Shaping a helical minibinder to a UBA domain-containing protein

A leucine at the very end of the target chain offers a binder two things, a hydrophobic side chain and a stretch of backbone outside any helix. It belongs to the nascent polypeptide-associated complex subunit alpha-like UBA domain-containing protein of Trebouxiophyceae, here paired with a minibinder of 70 residues. Every structure and binding outcome below comes from computation, and none from experiment.

Target sequence: MSDETGANPEEKKDREKKEEDKALDTLTDVVEEKELDANKVKKAMTEMAAAQQKNREAQRLREKELAAVKVNPADIDIFASEFELDKKTAERRLREHKGDLRQALEACL

Starting binder: QSRALIRKRRSLRDFIRGAKAVLAALAAAGSREARRLRREALRIFVDEMLEMISEIREEMAKDKARKAAQ

Backbone model:
Amino acid sequence: MSDETGANPEEKKDREKKEEDKALDTLTDVVEEKELDANKVKKAMTEMAAAQQKNREAQRLREKELAAVKVNPADIDIFASEFELDKKTAERRLREHKGDLRQALEACL
Amino acid sequence: QSRALIRKRRSLRDFIRGAKAVLAALAAAGSREARRLRREALRIFVDEMLEMISEIREEMAKDKARKAAQ
């Protein structure tokens, strides 16, 4: 609970504390605006490039794993015909479910 | 394609159409019981479709073998 009864010493203390908090915020901003801003940007750009490289490598690995999935050609033909998909789409759908026809059928119903 | 294969593929197509209609009706009902029935119906329908597809695979293999023997 705070006591506020006119212009007493406690109101002056609160005002002085606000001024100190503003001064600390200003000093923090100055430190952040130095050459640290330039270094932070460079570091962020380096980390973004590294993250994109990791994403490309993960994508490449996933595509390799999908290509290795064995899919019955008869299943591709049946799936494409009955769900009115082109064969490339049907093949991809089946590969995404690791050739598991049950899961692929469940997803298309 | 043989007559047997044509009939089996048509049966699968008709079955899928009916299955989709039933699942849609259950989804539209929206109740907890309808959601339960929809999950059970989906399982039953997929089990039957797997059997029908297995029969179609077998018929395709028979047709391929006949053509190779001629």
């Amino acid at each position: 609970m705070s006591d506020e009864t006119g212009a007493n010493p406690e109101e002056k203390k609160d005002r002085e504390k606000k001024e100190e908090d503003k001064a600390l915020d200003t000093l923090t901003d100055v430190v952040e605006e130095k050459e640290l801003d330039a270094n932070k940007v460079k570091k962020a750009m380096t980390e973004m490039a590294a993250a994109q490289q990791k994403n490309r490598e993960a994508q490449r690995l996933r595509e390799k794993e999908l290509a290795a999935v064995k899919v019955n050609p008869a299943d591709i033909d049946i799936f494409a015909s009955e769900f009115e998909l082109d064969k490339k789409t049907a093949e991809r759908r089946l590969r995404e479910h690791k050739g598991d026809l049950r899961q692929a059928l469940e997803a298309c119903l | 394609q043989s007559r047997a294969l044509i009939r089996k593929r048509r049966s699968l197509r008709d079955f899928i159409r009916g299955a989709k209609a039933v699942l849609a009706a259950l989804a539209a009902a929206g109740s907890r019981e309808a959601r339960r029935l929809r999950r059970e119906a989906l399982r039953i329908f997929v089990d039957e479709m797997l059997e029908m597809i297995s029969e179609i695979r077998e018929e395709m293999a028979k047709d391929k073998a006949r053509k190779a023997a001629q």

That leucine, Leu109, forms a hydrophobic surface with the target's Ile78, Phe83, Leu101 and Leu105. The starting binder covers it with Ile16, Lys20 and Leu23 from helix 1, and with Leu42, Val46, Met49, Leu50, Ile53, Ile56 and Met60 from helix 2. Around it, binder Arg9, Asp47 and Arg57 form salt bridges with target Asp77, Arg102 and Asp75, respectively. Each trial alters the best design so far, called the reference, and is compared with it.

Trial 1 changes Ser54 to Ala in helix 2, and predicted binding is about the same. Neither side chain makes steady contact with the target, so removing the hydroxyl costs no interaction across the interface. The starting design remains the reference.

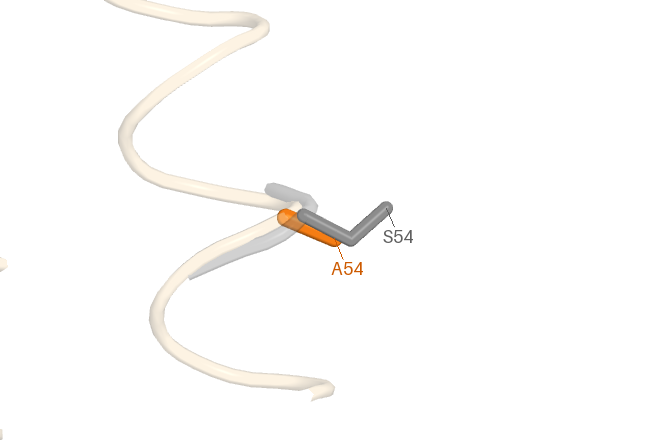
Ser54 to Ala, with no target residue near enough to draw; close-ups show the old side chain in gray, the new one in orange and any target residues in blue. These views use one predicted model apiece and draw its polar contacts as dashes; only those that persist from model to model count as bonds in the text.

Trial 2 combines Arg9 to Tyr in helix 1 with Leu50 to Phe in helix 2, and the predicted effect is negative. In the reference, Arg9 pairs with target Asp77 and hydrogen bonds to Ser81, while Leu50 rests against target Leu101, Arg102 and Leu105. The variant cannot be placed reliably on the target, so its contacts are unknown. Lost charge, added bulk or both could be responsible.

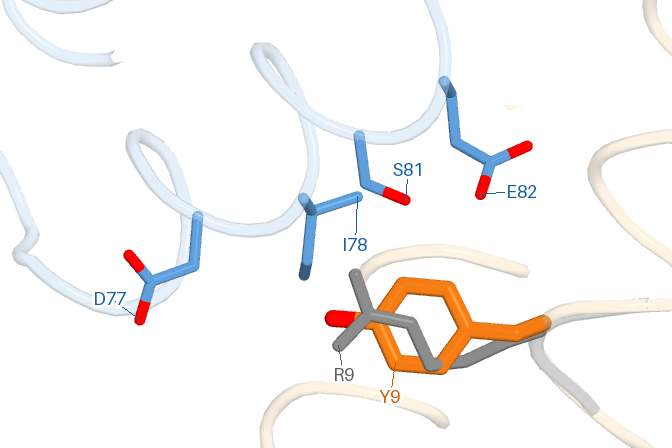
Arg9 to Tyr, with target Asp77, Ile78, Ser81 and Glu82.

Lys20 to Tyr, in helix 1, leaves predicted affinity essentially unchanged in trial 3. The lysine lies against target Phe83 and Leu109; the tyrosine keeps Leu109 and hydrogen bonds to the backbone of Cys108. Binder Arg38 gains a hydrogen bond to the Leu109 backbone as binder Leu23 loses touch with that residue. The exchanges seem to balance, and the lysine stays.

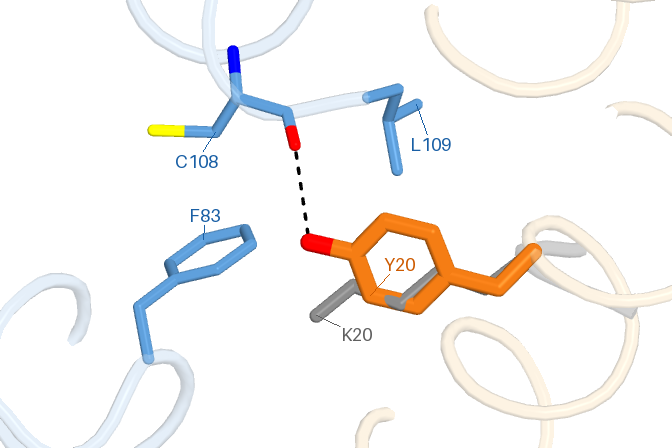
Lys20 to Tyr, beside target Phe83, Cys108 and Leu109.

Trial 4 pairs Arg9 to Tyr with Arg57 to His in helix 2, a combination disfavored by the calculation. Again the model finds no dependable arrangement of the complex. Tyrosine is neutral and histidine mostly so, which suggests that the salt bridges to target Asp77 and Asp75 would suffer, but this trial cannot separate the two replacements.

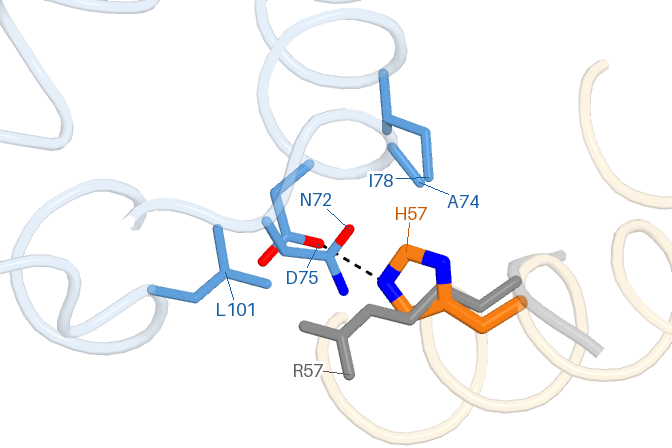
Arg57 to His, with target Ala74, Asp75 and Ile78 among the residues drawn.

In trial 5, Glu48 to Pro in helix 2 is expected to help. Neither residue has a steady contact with the target. Elsewhere, binder Arg38 gains a hydrogen bond to the backbone of target Leu109, and binder Arg9 loses its bond to Ser81. Proline tends to bend or disrupt a helix and may adjust how this one meets the target, although the contacts do not establish that. This variant becomes the reference.

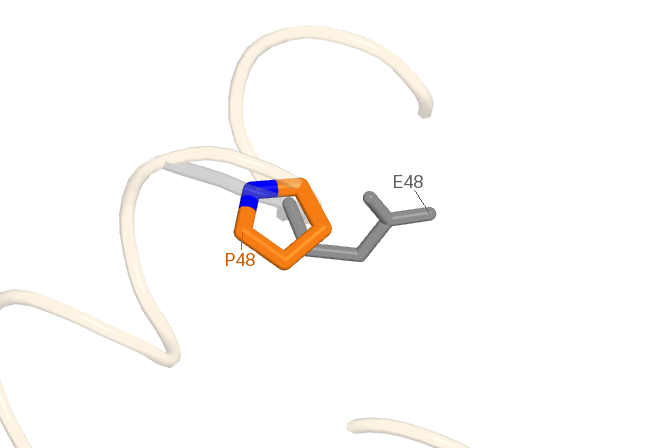
Glu48 to Pro, with no target residue close enough to show.

Trial 6 shortens Ile16 to Val in helix 1, and predicted affinity increases. The isoleucine in the reference touches target Glu82, whereas the valine meets Phe83, a more natural partner for a hydrocarbon. Binder Arg9 and Arg17 gain salt bridges with target Glu82 and Glu84, and binder Lys20 trades its packing against Phe83 for a bond to that residue's backbone. Binder Arg13 and Met49 lose contacts with Ser81 and Leu105, respectively. The smaller side chain may let helix 1 settle differently, and Val16 is carried forward.

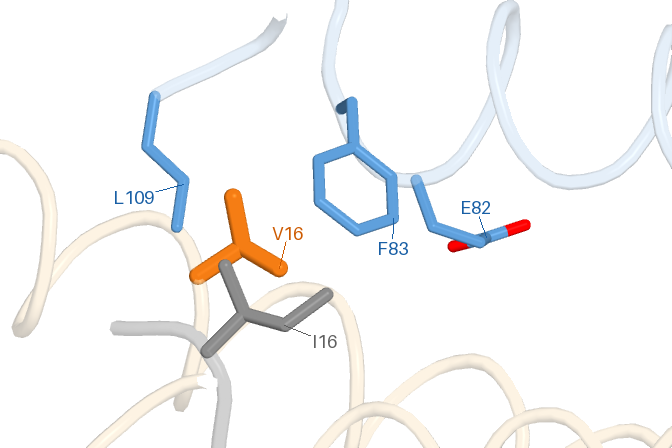
Ile16 to Val, near target Glu82, Phe83 and Leu109.

With Met49 to Ile in helix 2, trial 7 gives weaker predicted binding. Methionine reaches target Phe83 and Leu109, while isoleucine meets Leu105 and Leu109, and binder Lys20 loses its own contact with Leu109. Both side chains are hydrophobic, so shape is the likely difference: the flexible, unbranched methionine may fit this surface better.

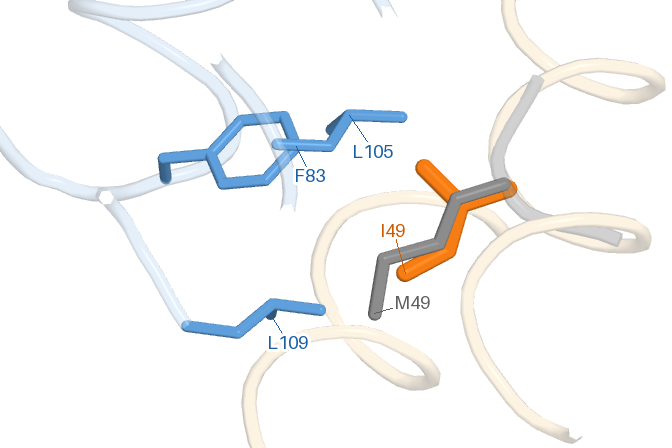
Met49 to Ile, with target Phe83, Leu105 and Leu109.

Trial 8 changes Arg13 to Gln in helix 1, which is expected to hurt. Arginine lies along target Glu82 and forms a salt bridge with it, but the shorter, neutral glutamine only grazes it. The bridges from binder Arg9 to Glu82 and Arg17 to Glu84 also disappear, as does the contact of Val16 with Phe83. New contacts from binder Lys20 and Met49 apparently do not compensate.

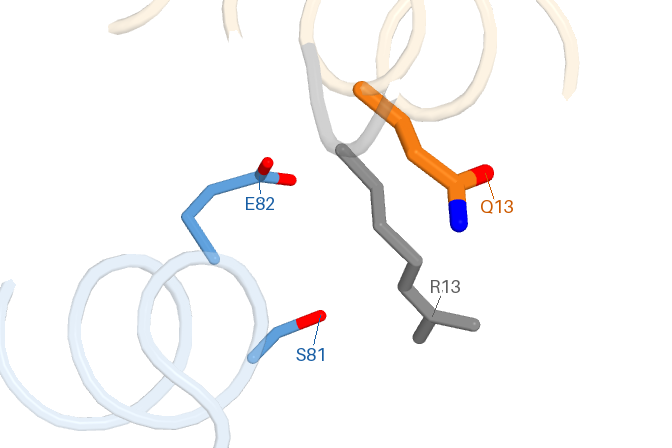
Arg13 to Gln, beside target Ser81 and Glu82.

Predicted affinity decreases in trial 9, which trims Arg57 to Ala. The salt bridge with target Asp75 is gone, and the remaining methyl group scarcely reaches Ala74 and Ile78. Helix 1 contacts also rearrange much as in trial 8. The simplest reading is that Asp75 needs a positive partner long enough to reach it.

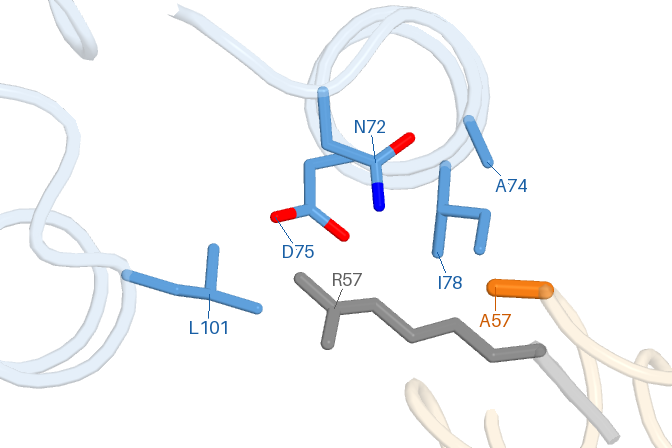
Arg57 to Ala, with target Asn72, Ala74, Asp75, Ile78 and Leu101.

Trial 10 changes Met60 to Phe, toward the end of helix 2, and predicted binding is far weaker. Methionine rests on target Ile78, and phenylalanine touches both Ile78 and Ala74. These contacts do not explain so large a loss, though a rigid ring may be hard to accommodate against the target helix.

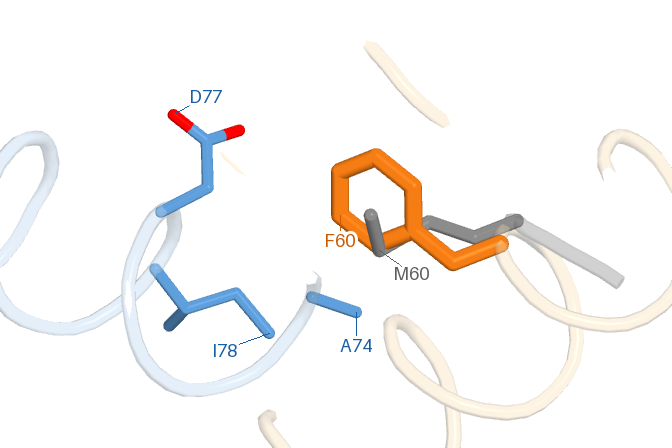
Met60 to Phe, with the old binder laid onto the new pose beside target Ala74, Asp77 and Ile78.

The predicted effect of Leu50 to Lys, in trial 11, is strongly negative. Leucine fits against target Leu101, Arg102 and Leu105. Lysine keeps the first two, loses Leu105 and brings its positive charge close to that of Arg102. Repulsion, together with the cost of placing a charge on a hydrophobic surface, probably accounts for the result, even though binder Met49 now reaches Leu105.

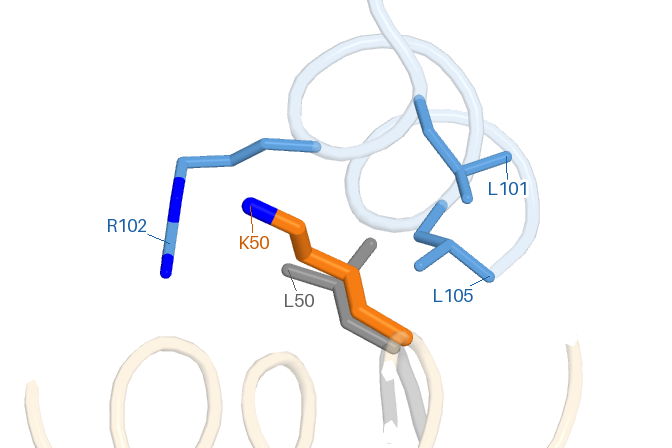
Leu50 to Lys, with target Leu101, Arg102 and Leu105.

Trial 12 changes Arg57 to Lys, and the replacement is favored by the calculation. Lysine preserves the salt bridge with target Asp75 and also lies against Ala74. Taken with the alanine result, this suggests that the position needs its charge and that the slimmer lysine delivers it with a closer fit. Lys57 joins Val16 and Pro48 in the reference.

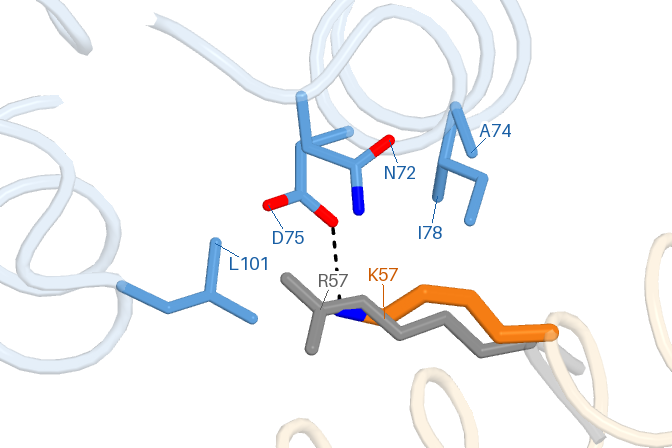
Arg57 to Lys, with target residues including Ala74, Asp75 and Ile78.

Trial 13 makes two replacements, Ala27 to Arg in helix 1 and Glu40 to Arg in helix 2, and predicted binding is stronger. Ala27 has no steady target contact, but the long arginine hydrogen bonds to the backbone of target Leu109. Position 40 has no lasting contact before or after. The new bond is a plausible cause, as is a more positive binder facing a largely acidic site, so neither replacement can take sole credit. Both are kept.

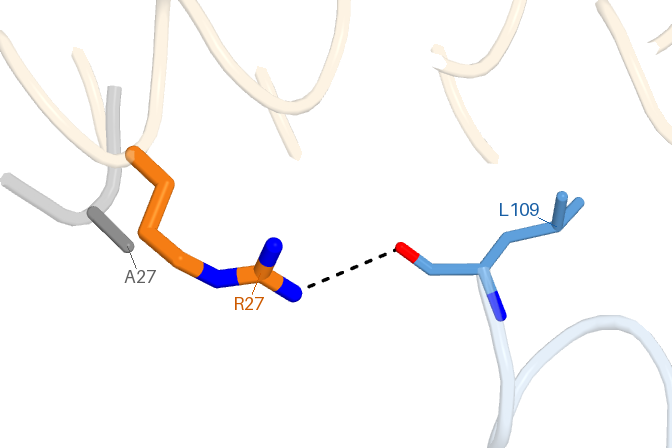
Ala27 to Arg, beside target Leu109.

In trial 14, Arg38 to His and Lys57 to Arg, both in helix 2, are together expected to hurt. Histidine loses the hydrogen bond that Arg38 makes to the backbone of target Leu109. Arginine at 57 still pairs with target Asp75 but gives up Ala74, and helix 1 contacts shift around Ser81, Glu82 and Phe83. Since this undoes the replacement of trial 12, the cost of His38 itself is uncertain.

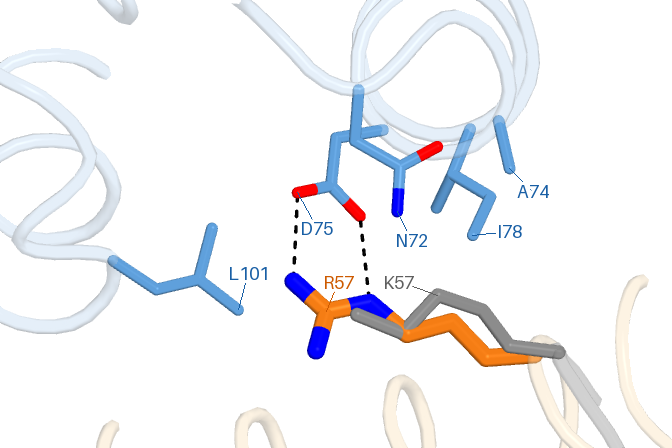
Lys57 to Arg, near target Ala74, Asp75 and Ile78.

Trial 15 joins Lys20 to Phe in helix 1 with Asp47 to Glu in helix 2, and predicted affinity decreases. Phenylalanine retains target Leu109 but loses the lysine's contact with Phe83 and its hydrogen bond to the Glu82 backbone. Glutamate preserves the salt bridge with target Arg102. Among other shifts, binder Arg27 lets go of Leu109 and Val46 of Arg102, while Arg9 gains polar contacts. Either replacement could contribute to the loss.

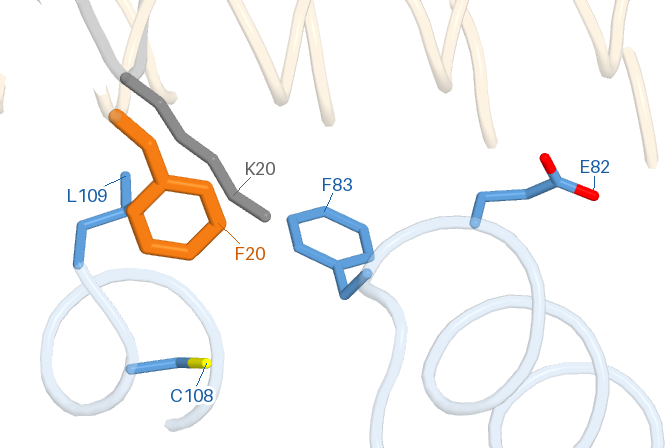
Lys20 to Phe, with target Glu82, Phe83, Cys108 and Leu109.

Val22 to Thr in helix 1 and Arg43 to Pro in helix 2 have a roughly neutral predicted effect in trial 16. Neither original residue steadily contacts the target, nor does the threonine, and the proline only brushes target Arg102. Binder Lys20 and Leu42 lose their respective contacts with Leu109 and Glu106 at no evident net cost. The reference is unchanged.

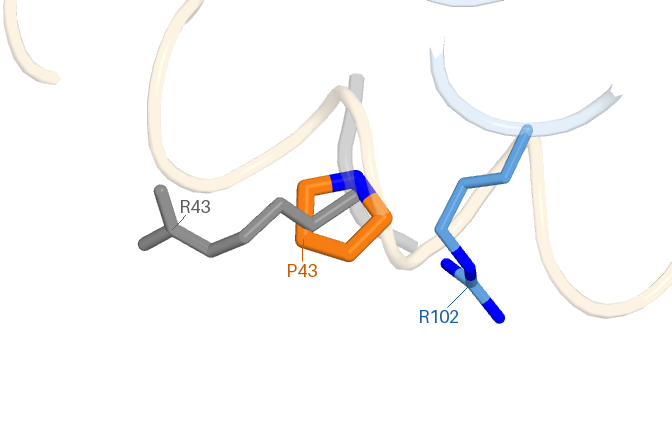
Arg43 to Pro, near target Arg102.

Trial 17 changes Glu59 to Gln in helix 2, and predicted binding stays about level. Neither side chain engages the target steadily, so removing this negative charge appears to matter little. The replacement is not kept.

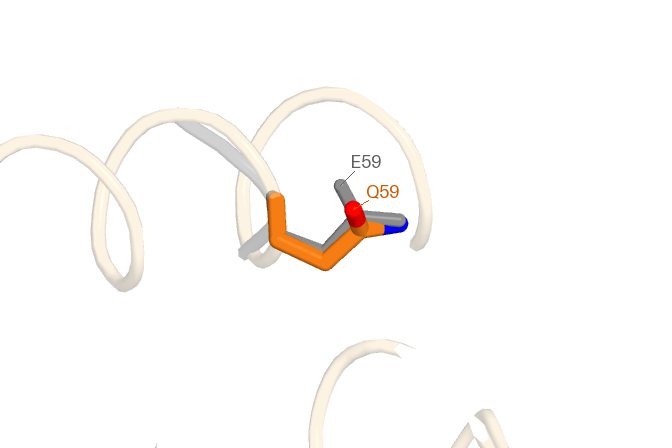
Glu59 to Gln, with no target residue near enough to appear.

Trial 18 makes Arg9 to Tyr alone, and the predicted effect is negative. The salt bridge with target Asp77 gives way to packing against Ile78. Binder Lys20 loses its bond to the Glu82 backbone, while Arg13 gains one to the Ser81 backbone and Met49 and Ile53 reach Leu105. The added contacts seem a poor exchange for the charge pair, consistent with trials 2 and 4.

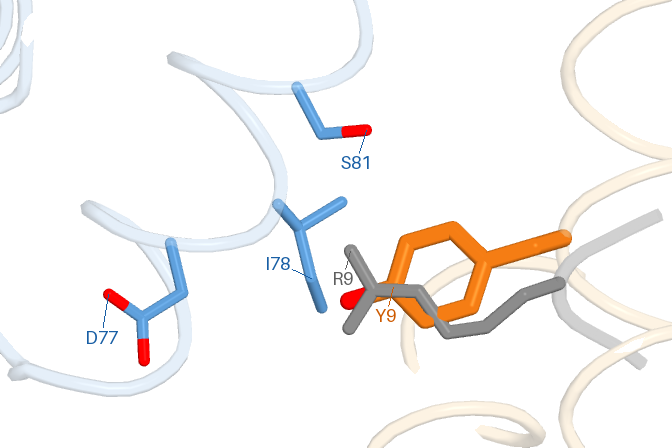
Arg9 to Tyr, with target Asp77, Ile78 and Ser81.

The best design overall is the reference set in trial 13, whose predicted binding is far stronger than that of the start and whose interface is modelled with confidence. It carries Ile16 to Val, Ala27 to Arg, Glu40 to Arg, Glu48 to Pro and Arg57 to Lys.

Final binder: QSRALIRKRRSLRDFVRGAKAVLAALRAAGSREARRLRRRALRIFVDPMLEMISEIKEEMAKDKARKAAQ

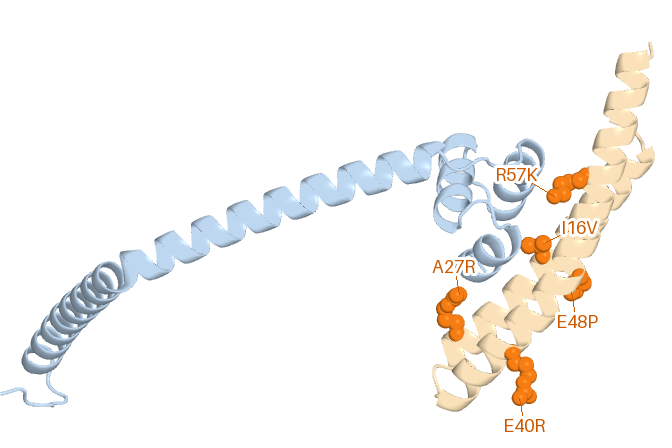
The whole final complex, with the target in pale blue, the binder in pale orange and side chains that differ from the start as orange spheres.

Against this target, the predictions favor a binder with an aliphatic face on helix 2. Leu42, Val46, Met49, Leu50, Ile53, Ile56 and Met60 cover the target from Leu109, across Leu105 and Leu101, to Ile78 and Ala74. Shape appears to count as well as hydrophobicity, since methionine is preferred to isoleucine at 49 and to phenylalanine at 60. Val16 and Pro48 are also favored, perhaps indirectly, as neither has a steady target contact in the final model.

Around that face, the predictions favor complementary charges: Arg9 for target Asp77, Arg13 for Glu82 and Lys57 for Asp75, with Asp47 retained opposite Arg102. Long hydrogen bond donors reach the target backbone, Lys20 at Glu82 and Arg27 and Arg38 at Leu109, although their separate contributions are less certain. The changes most clearly to avoid are a positive charge at binder position 50, beside target Arg102, and a bulky ring at 60, followed by removal of the positive charge at 9, 13 or 57.